# Editing a minibinder against an EAL domain protein

The target is an EAL domain-containing protein from Neisseriales, a putative class I c-di-GMP-specific phosphodiesterase.

Target sequence: MLANLILASYAPTAVRPPAPWCADLAAILAGPDLHAVFQPIVDFADARIVGYEGLIRGPSDSALHSPLNLFAAAEQCQQLLALERACRQVTLRRFAELRLQGALFLNISPQALLDPAFRPGETLGWMRAAGLSPEQVVIELTETRPVGDYALLREATAHYRDMGFRIALDDLGEGFSNLRLWSELRPDYVKLDKYFTQGIASDAAKQQFVRSIQAIAHATGARVIAEGIETADDLACLNGLGLGLGQGYHLGRPLAQPARALDEGVTAALAAFSPCHAAHPWP

Starting minibinder: RKTHSEEAKEFIEKLEKDIDKLSIAELFKAFYELFFVLQKSKDKKLFKKVSKMFEKIAEAIAKKQ

Co-folded model of the target and the binder:
Amino acid sequence: MLANLILASYAPTAVRPPAPWCADLAAILAGPDLHAVFQPIVDFADARIVGYEGLIRGPSDSALHSPLNLFAAAEQCQQLLALERACRQVTLRRFAELRLQGALFLNISPQALLDPAFRPGETLGWMRAAGLSPEQVVIELTETRPVGDYALLREATAHYRDMGFRIALDDLGEGFSNLRLWSELRPDYVKLDKYFTQGIASDAAKQQFVRSIQAIAHATGARVIAEGIETADDLACLNGLGLGLGQGYHLGRPLAQPARALDEGVTAALAAFSPCHAAHPWP
Amino acid sequence: RKTHSEEAKEFIEKLEKDIDKLSIAELFKAFYELFFVLQKSKDKKLFKKVSKMFEKIAEAIAKKQ
Repeated sequence: MLANLILASYAPTAVRPPAPWCADLAAILAGPDLHAVFQPIVDFADARIVGYEGLIRGPSDSALHSPLNLFAAAEQCQQLLALERACRQVTLRRFAELRLQGALFLNISPQALLDPAFRPGETLGWMRAAGLSPEQVVIELTETRPVGDYALLREATAHYRDMGFRIALDDLGEGFSNLRLWSELRPDYVKLDKYFTQGIASDAAKQQFVRSIQAIAHATGARVIAEGIETADDLACLNGLGLGLGQGYHLGRPLAQPARALDEGVTAALAAFSPCHAAHPWP
Repeated sequence: RKTHSEEAKEFIEKLEKDIDKLSIAELFKAFYELFFVLQKSKDKKLFKKVSKMFEKIAEAIAKKQ
């Protein structure tokens, strides 16, 4: 069964050179070469780290180091389910080994949640072995491909909520489909794409958009997490707009040994009330 | 021939008229489209109209929850 998939995946396509990725991927899946890094998620009011996003890396000396290439290889080689499963196991194990505190944001595709072969009991078993409860885990969903059955996805997420998991919707604003997911799923968190975060301190349109997203989130019981915070000015602006959560290089990089406390400069910036100023963009 | 500002104002007027009839998905779509109107516009009156429409869309979404 798996050998036939490997052989079929080795066949070159007509318009690109054969990728050696299927053999490399098979070696990665068979060995210990996946590793997790963690990026801090910060509560602005408390000026502290309240959790981490788990992010997967392949071997550092490989083209498959990057998650983009790793998942593209898995899709091409028809190993996407196996890779996603391995990623969850590695991330949960490493989070527990590091004794990281707070929530773990765990990336799971909508397709994986809907796959009949995907069973929450396996993930629960790994969590128990790692000493984690469902209440510590946030399922982070991104719709990179259209979901065929939103009602079924809604039922699946409701089931995981009943078990104690929380739901985050990733990459809000990358397309209309992510806004559709918000309307269908009633997530506990929505993650605001870096496009809206970066440069927000000087962009009145981004400020108004984020202000309104925050109002919708409040009305629907969700919290907004700003992604891609890379400057002190953007952090101060987001804080002044009333966002409570954020991540980005200014707050902490994704690392195998992530920060456990905020830098003093970041703490001071969160304590300061800075009005959010845009150059007046309208004549 | 219509300017982008005139097209945006017509869209906002139609949206304001129809807002209570729209599904949650349609309200989110309109919200996203209005952001791009806002980003491209240098018209202060249009900025204010879009900002008010954002508030109305948020209220409409909340009512339908």

All structures and binding effects here were computed rather than measured, and they could be mistaken.

## Step 1: F to T at position 28, F to Y at position 31, A to N at position 62, Q to V at position 65

Predicted binding for this variant showed a large loss relative to the starting design, and it could not be placed reliably on the target. In the binder's second helix, F28 had rested against the target's L179, W182, S183 and I216, and F31 against F209, S212, I213 and I216. Near the binder's end, A62 had grazed the target's A219 and Q65 had met T220.

Shrinking one ring to threonine and adding a hydroxyl to the other probably suited this greasy surface poorly, though no edit was tested alone.

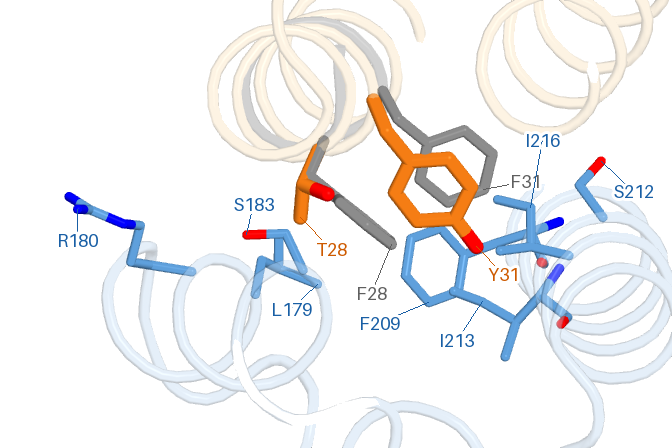
F to Y at position 31 and F to T at position 28, overlaid on the earlier pose near the target's L179, F209 and I216, with old side chains gray, new ones orange and target residues blue. These views use one predicted model apiece and draw its polar contacts as dashes; only those that persist from model to model count as bonds in the text.

## Step 2: F to Y at position 28, F to I at position 31, Y to H at position 32, Q to R at position 65

When these edits entered the current lead, still the starting design, predicted binding declined steeply. No trustworthy pose emerged. Besides F28, F31 and Q65, this set replaced the binder's Y32, which had touched the target's G173 and L179 and hydrogen-bonded to the G173 backbone. Histidine is shorter and more polar, so it may have fallen short, but the changes at 28 and 31 could equally explain the loss.

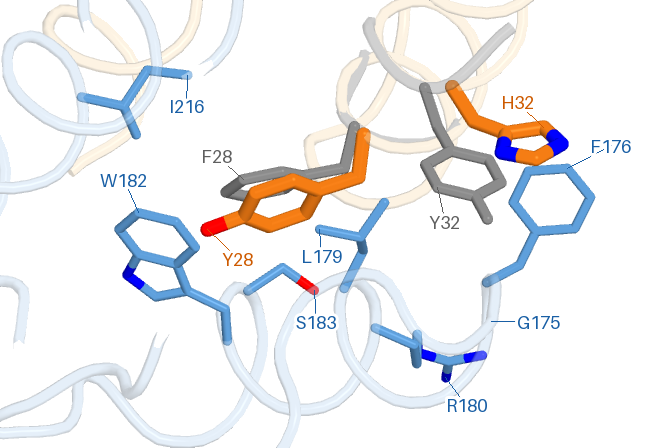
Y to H at position 32 and F to Y at position 28, overlaid on the earlier pose near the target's F176, L179 and W182.

## Step 3: K to W at position 42, A to Y at position 62

For this pair, computed binding was lower, with no dependable pose. The binder's K42 sat in a loop without lasting target contact, and A62, in the third helix, only brushed the target's A219. Large rings might have crowded either site, but the old contacts did not explain the result.

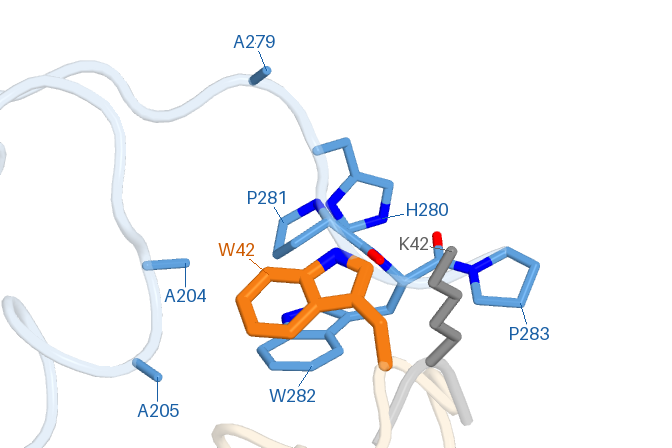
K to W at position 42, overlaid on the earlier pose near the target's A204, A205 and W282.

## Step 4: I to E at position 61

This variant looked like a much worse binder than the current lead in the prediction. The binder's I61, in the third helix, had leaned on the target's I216, and with glutamate the placement became uncertain. A carboxylate beside a hydrocarbon side chain gives up water and gains no partner, a likely reason for the drop.

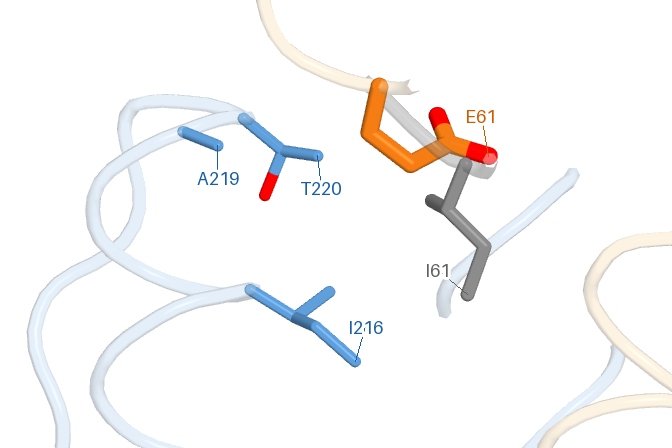
I to E at position 61, with the target's I216, A219 and T220.

## Step 5: F to P at position 35

Modelling placed the proline variant far below the current lead and found no convincing pose. The binder's F35 had nestled among the target's Y195, F196, A205, K206 and F209. Proline removes that ring and also lacks the backbone NH that a helix needs, so it plausibly damaged both the contact and the second helix.

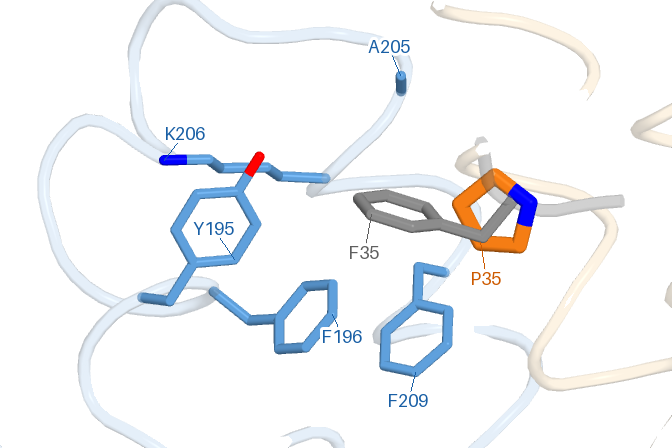
F to P at position 35, with the target's Y195, F196 and F209.

## Step 6: Q to Y at position 39, D to M at position 43

Predicted binding by this variant trailed that of the current lead, and its pose was unresolved. The binder's Q39, late in the second helix, had hydrogen-bonded to the target's Y195 and D203, while loop residue D43 had no regular partner. A rigid tyrosine may have been unable to reproduce the amide's bonds, though the methionine could also have contributed.

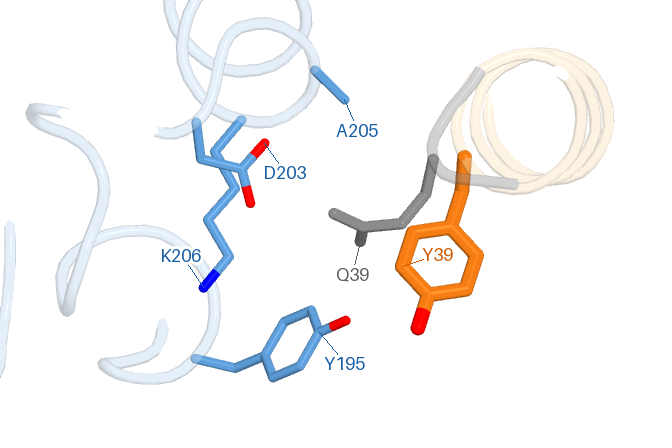
Q to Y at position 39, overlaid on the earlier pose near the target's Y195 and D203.

## Step 7: F to Q at position 47, F to I at position 54

The computed result for these third-helix edits was parity with the current lead. The binder's F47 had lain against the target's A204 and W282, whereas glutamine only skimmed W282. At 54, isoleucine kept the contact with the target's Q208 but lost S212, and the binder's S51 also let go of Q208. Neither ring seemed essential, although the edits were not carried forward.

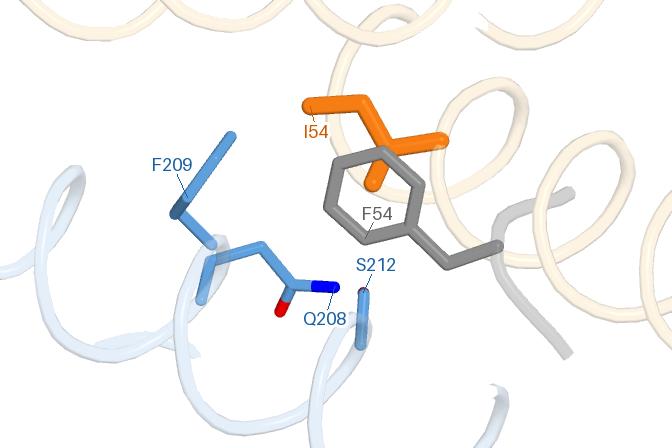
F to I at position 54, with the target's Q208, F209 and S212.

## Step 8: L to K at position 38

When lysine replaced this second-helix leucine, predicted binding declined and the pose became unreliable. The binder's L38 had covered the target's A205 and Q208. Neither offers a countercharge, so a compact nonpolar side chain probably fitted better than a long, charged one.

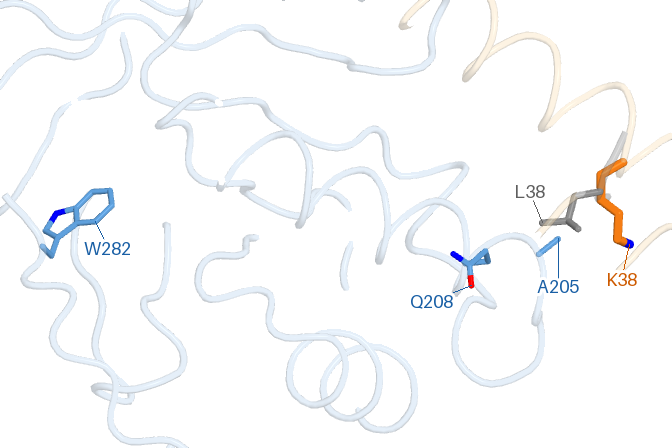
L to K at position 38, with the target's A205, Q208 and W282.

## Step 9: F to M at position 54

For methionine here, predicted binding was much higher, and this variant became the current lead. The binder's F54 had touched the target's Q208 and S212, while M54 touched Q208 and F209. Elsewhere, the binder's F35 lost contact with the target's K206.

Methionine is unbranched and flexible, which may have let it reach the target's F209 where neither a rigid ring nor the branched isoleucine of step 7 did.

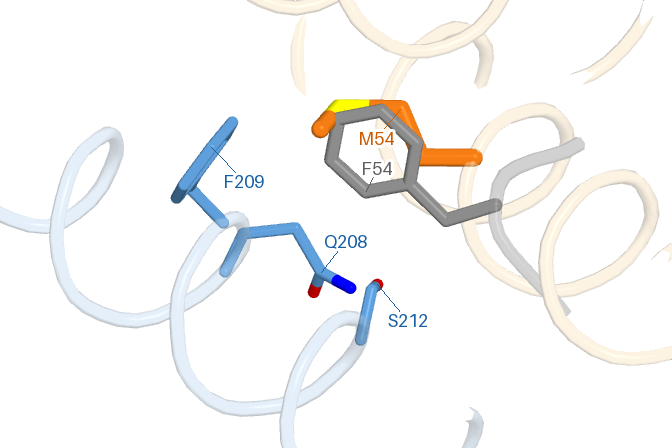
F to M at position 54, with the target's Q208, F209 and S212.

## Step 10: F to Y at position 35, L to A at position 38, Q to L at position 39, F to E at position 47

This variant was modelled as a far worse binder than the current lead, with no settled pose. Tyrosine preserved the ring at 35, but alanine shortened the binder's cover over the target's A205 and Q208. Leucine could not keep the hydrogen bond to the target's Y195, and glutamate put a charge where the binder's F47 had met A204 and A205. The loss could not be assigned to any one edit.

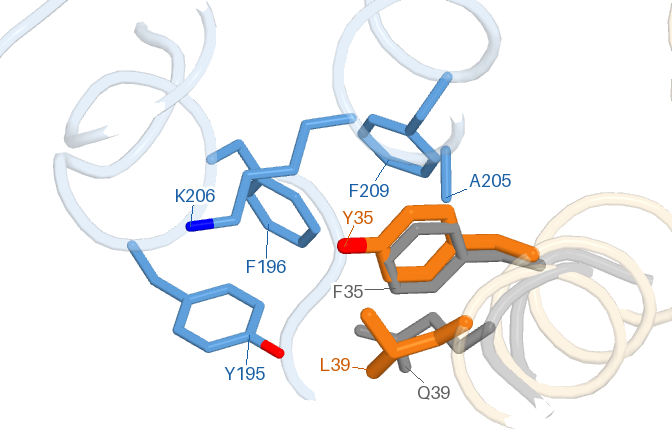
F to Y at position 35 and Q to L at position 39, with the target's Y195, F196 and A205.

## Step 11: S to A at position 41, A to I at position 62

The prediction placed this pair above the current lead, and both edits were kept. Binder position 41, in a loop, had no persistent target contact before or after. At 62, where alanine had just reached the target's A219, isoleucine settled against both I216 and A219. The binder's Y32 also picked up the target's F176, and F35 regained K206.

Extra nonpolar coverage at 62 was the visible explanation, but an indirect effect of the binder's A41 remained possible.

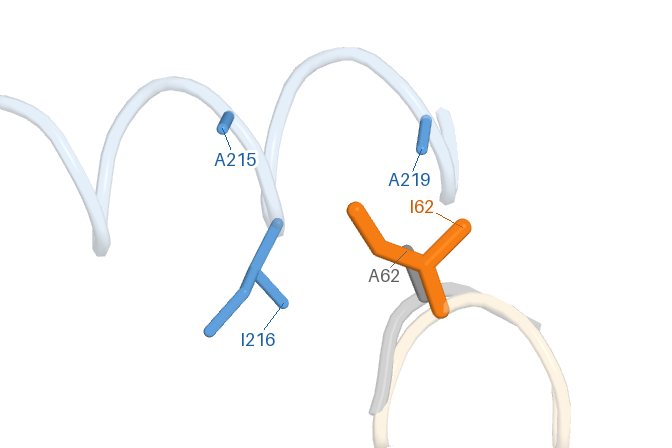
A to I at position 62, with the target's A215, I216 and A219.

## Step 12: I to L at position 24, A to F at position 25, F to Y at position 36, Q to F at position 39

Computed binding after these second-helix edits fell far behind that of the current lead. The binder's L24 retained the contact with the target's S183, and F25 pressed against L179 and R180, where alanine had lightly touched F176, R180 and S183. The binder's Y36 lost a faint contact with the target's I6, and F39 traded the hydrogen bond to Y195 for glancing contacts with Y195, D203 and A205.

That missing bond was a plausible cost, as was crowding at 25. Added contact did not guarantee a better prediction.

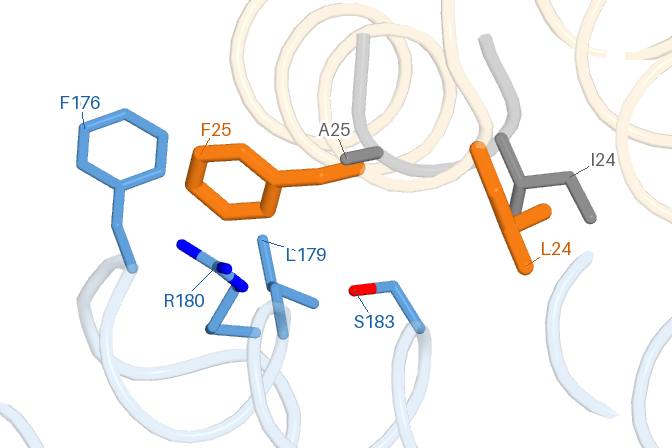
A to F at position 25 and I to L at position 24, with the target's L179, R180 and S183.

## Step 13: F to V at position 35, I to V at position 62

The modelled result for the two valines was a large loss relative to the current lead. The binder's V35 reached only the target's F209, giving up Y195, F196, A205 and K206. Its V62 kept the target's A219 but lost I216, and its Y32 slipped off F176. Both smaller side chains apparently left their sites underfilled.

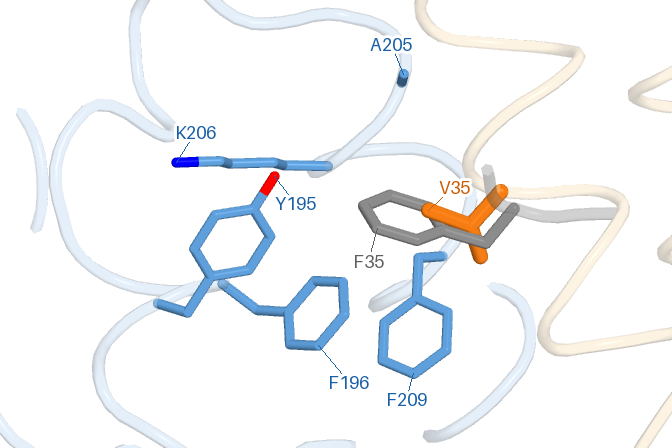
F to V at position 35, with the target's Y195, F196, K206 and F209.

## Step 14: Y to W at position 32, F to Y at position 35, K to Q at position 42, Q to W at position 65

When these edits entered the current lead, predicted binding improved, and all were kept. The binder's Y32 had touched the target's G173, G175, F176 and L179. Tryptophan gave up a hydrogen bond to the G175 backbone but held those contacts and extended to E174, F196 and F209. The binder's Y35 kept the old ring's neighbors and added a hydrogen bond to the target's Y195.

At the binder's tip, W65 spread beyond the target's T220 to W182, S183 and R186, and its backbone hydrogen-bonded to R186. Binder position 42 still had no consistent contact.

Broader rings probably covered the target more fully, though no edit could be credited alone. Tyrosine at 35 had also appeared in step 10, which suggests that its companions caused that loss.

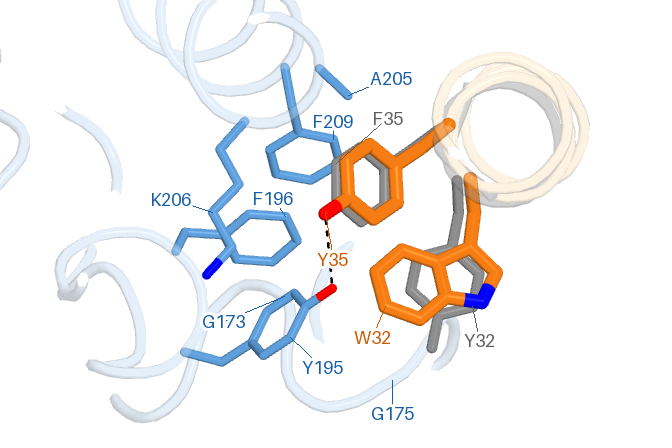
Y to W at position 32 and F to Y at position 35, with the target's G173, G175, Y195, F196 and F209.

## The final design

The best design overall combined the edits of steps 9, 11 and 14. It had a confidently modelled interface and was predicted to bind far better than the start.

Final sequence: RKTHSEEAKEFIEKLEKDIDKLSIAELFKAFWELYFVLQKAQDKKLFKKVSKMMEKIAEAIIKKW

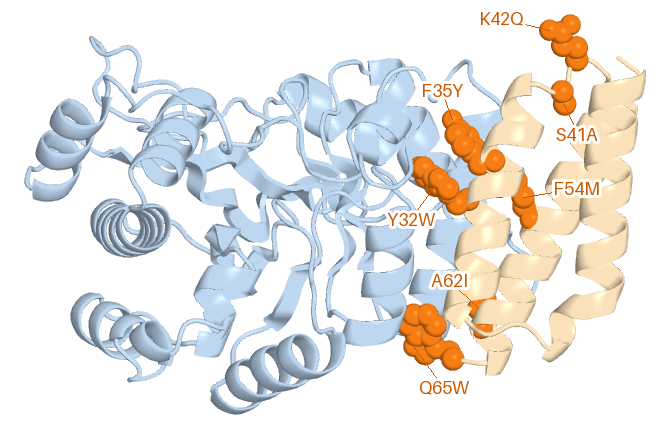
The whole final complex, with the target pale blue, the binder pale orange and side chains that differ from the start as orange spheres.

## What this target wants

The predictions favor an aromatic face on the binder's second helix. F28 and F31 cover the target's surface around L179, W182, F209 and I216, W32 spans from the G173 loop to F209, and a ring at 35 fills the site by Y195 and F196. Beside them, the models prefer leucine at 38 and a glutamine at 39 that can hydrogen-bond to the target's Y195.

On the third helix, they favor flexible methionine at 54, the largest gain from a lone edit, and isoleucines at 61 and 62 against the target's I216. A terminal tryptophan near the target's W182 and R186 also looks useful, while the ring at binder position 47 seems less important.

The clearest things to avoid are lysine at 38, glutamate at 61 and proline at 35. Grouped edits also argue, less firmly, against shrinking 35 or 62, replacing the phenylalanines at 28 and 31, or giving up the amide at 39.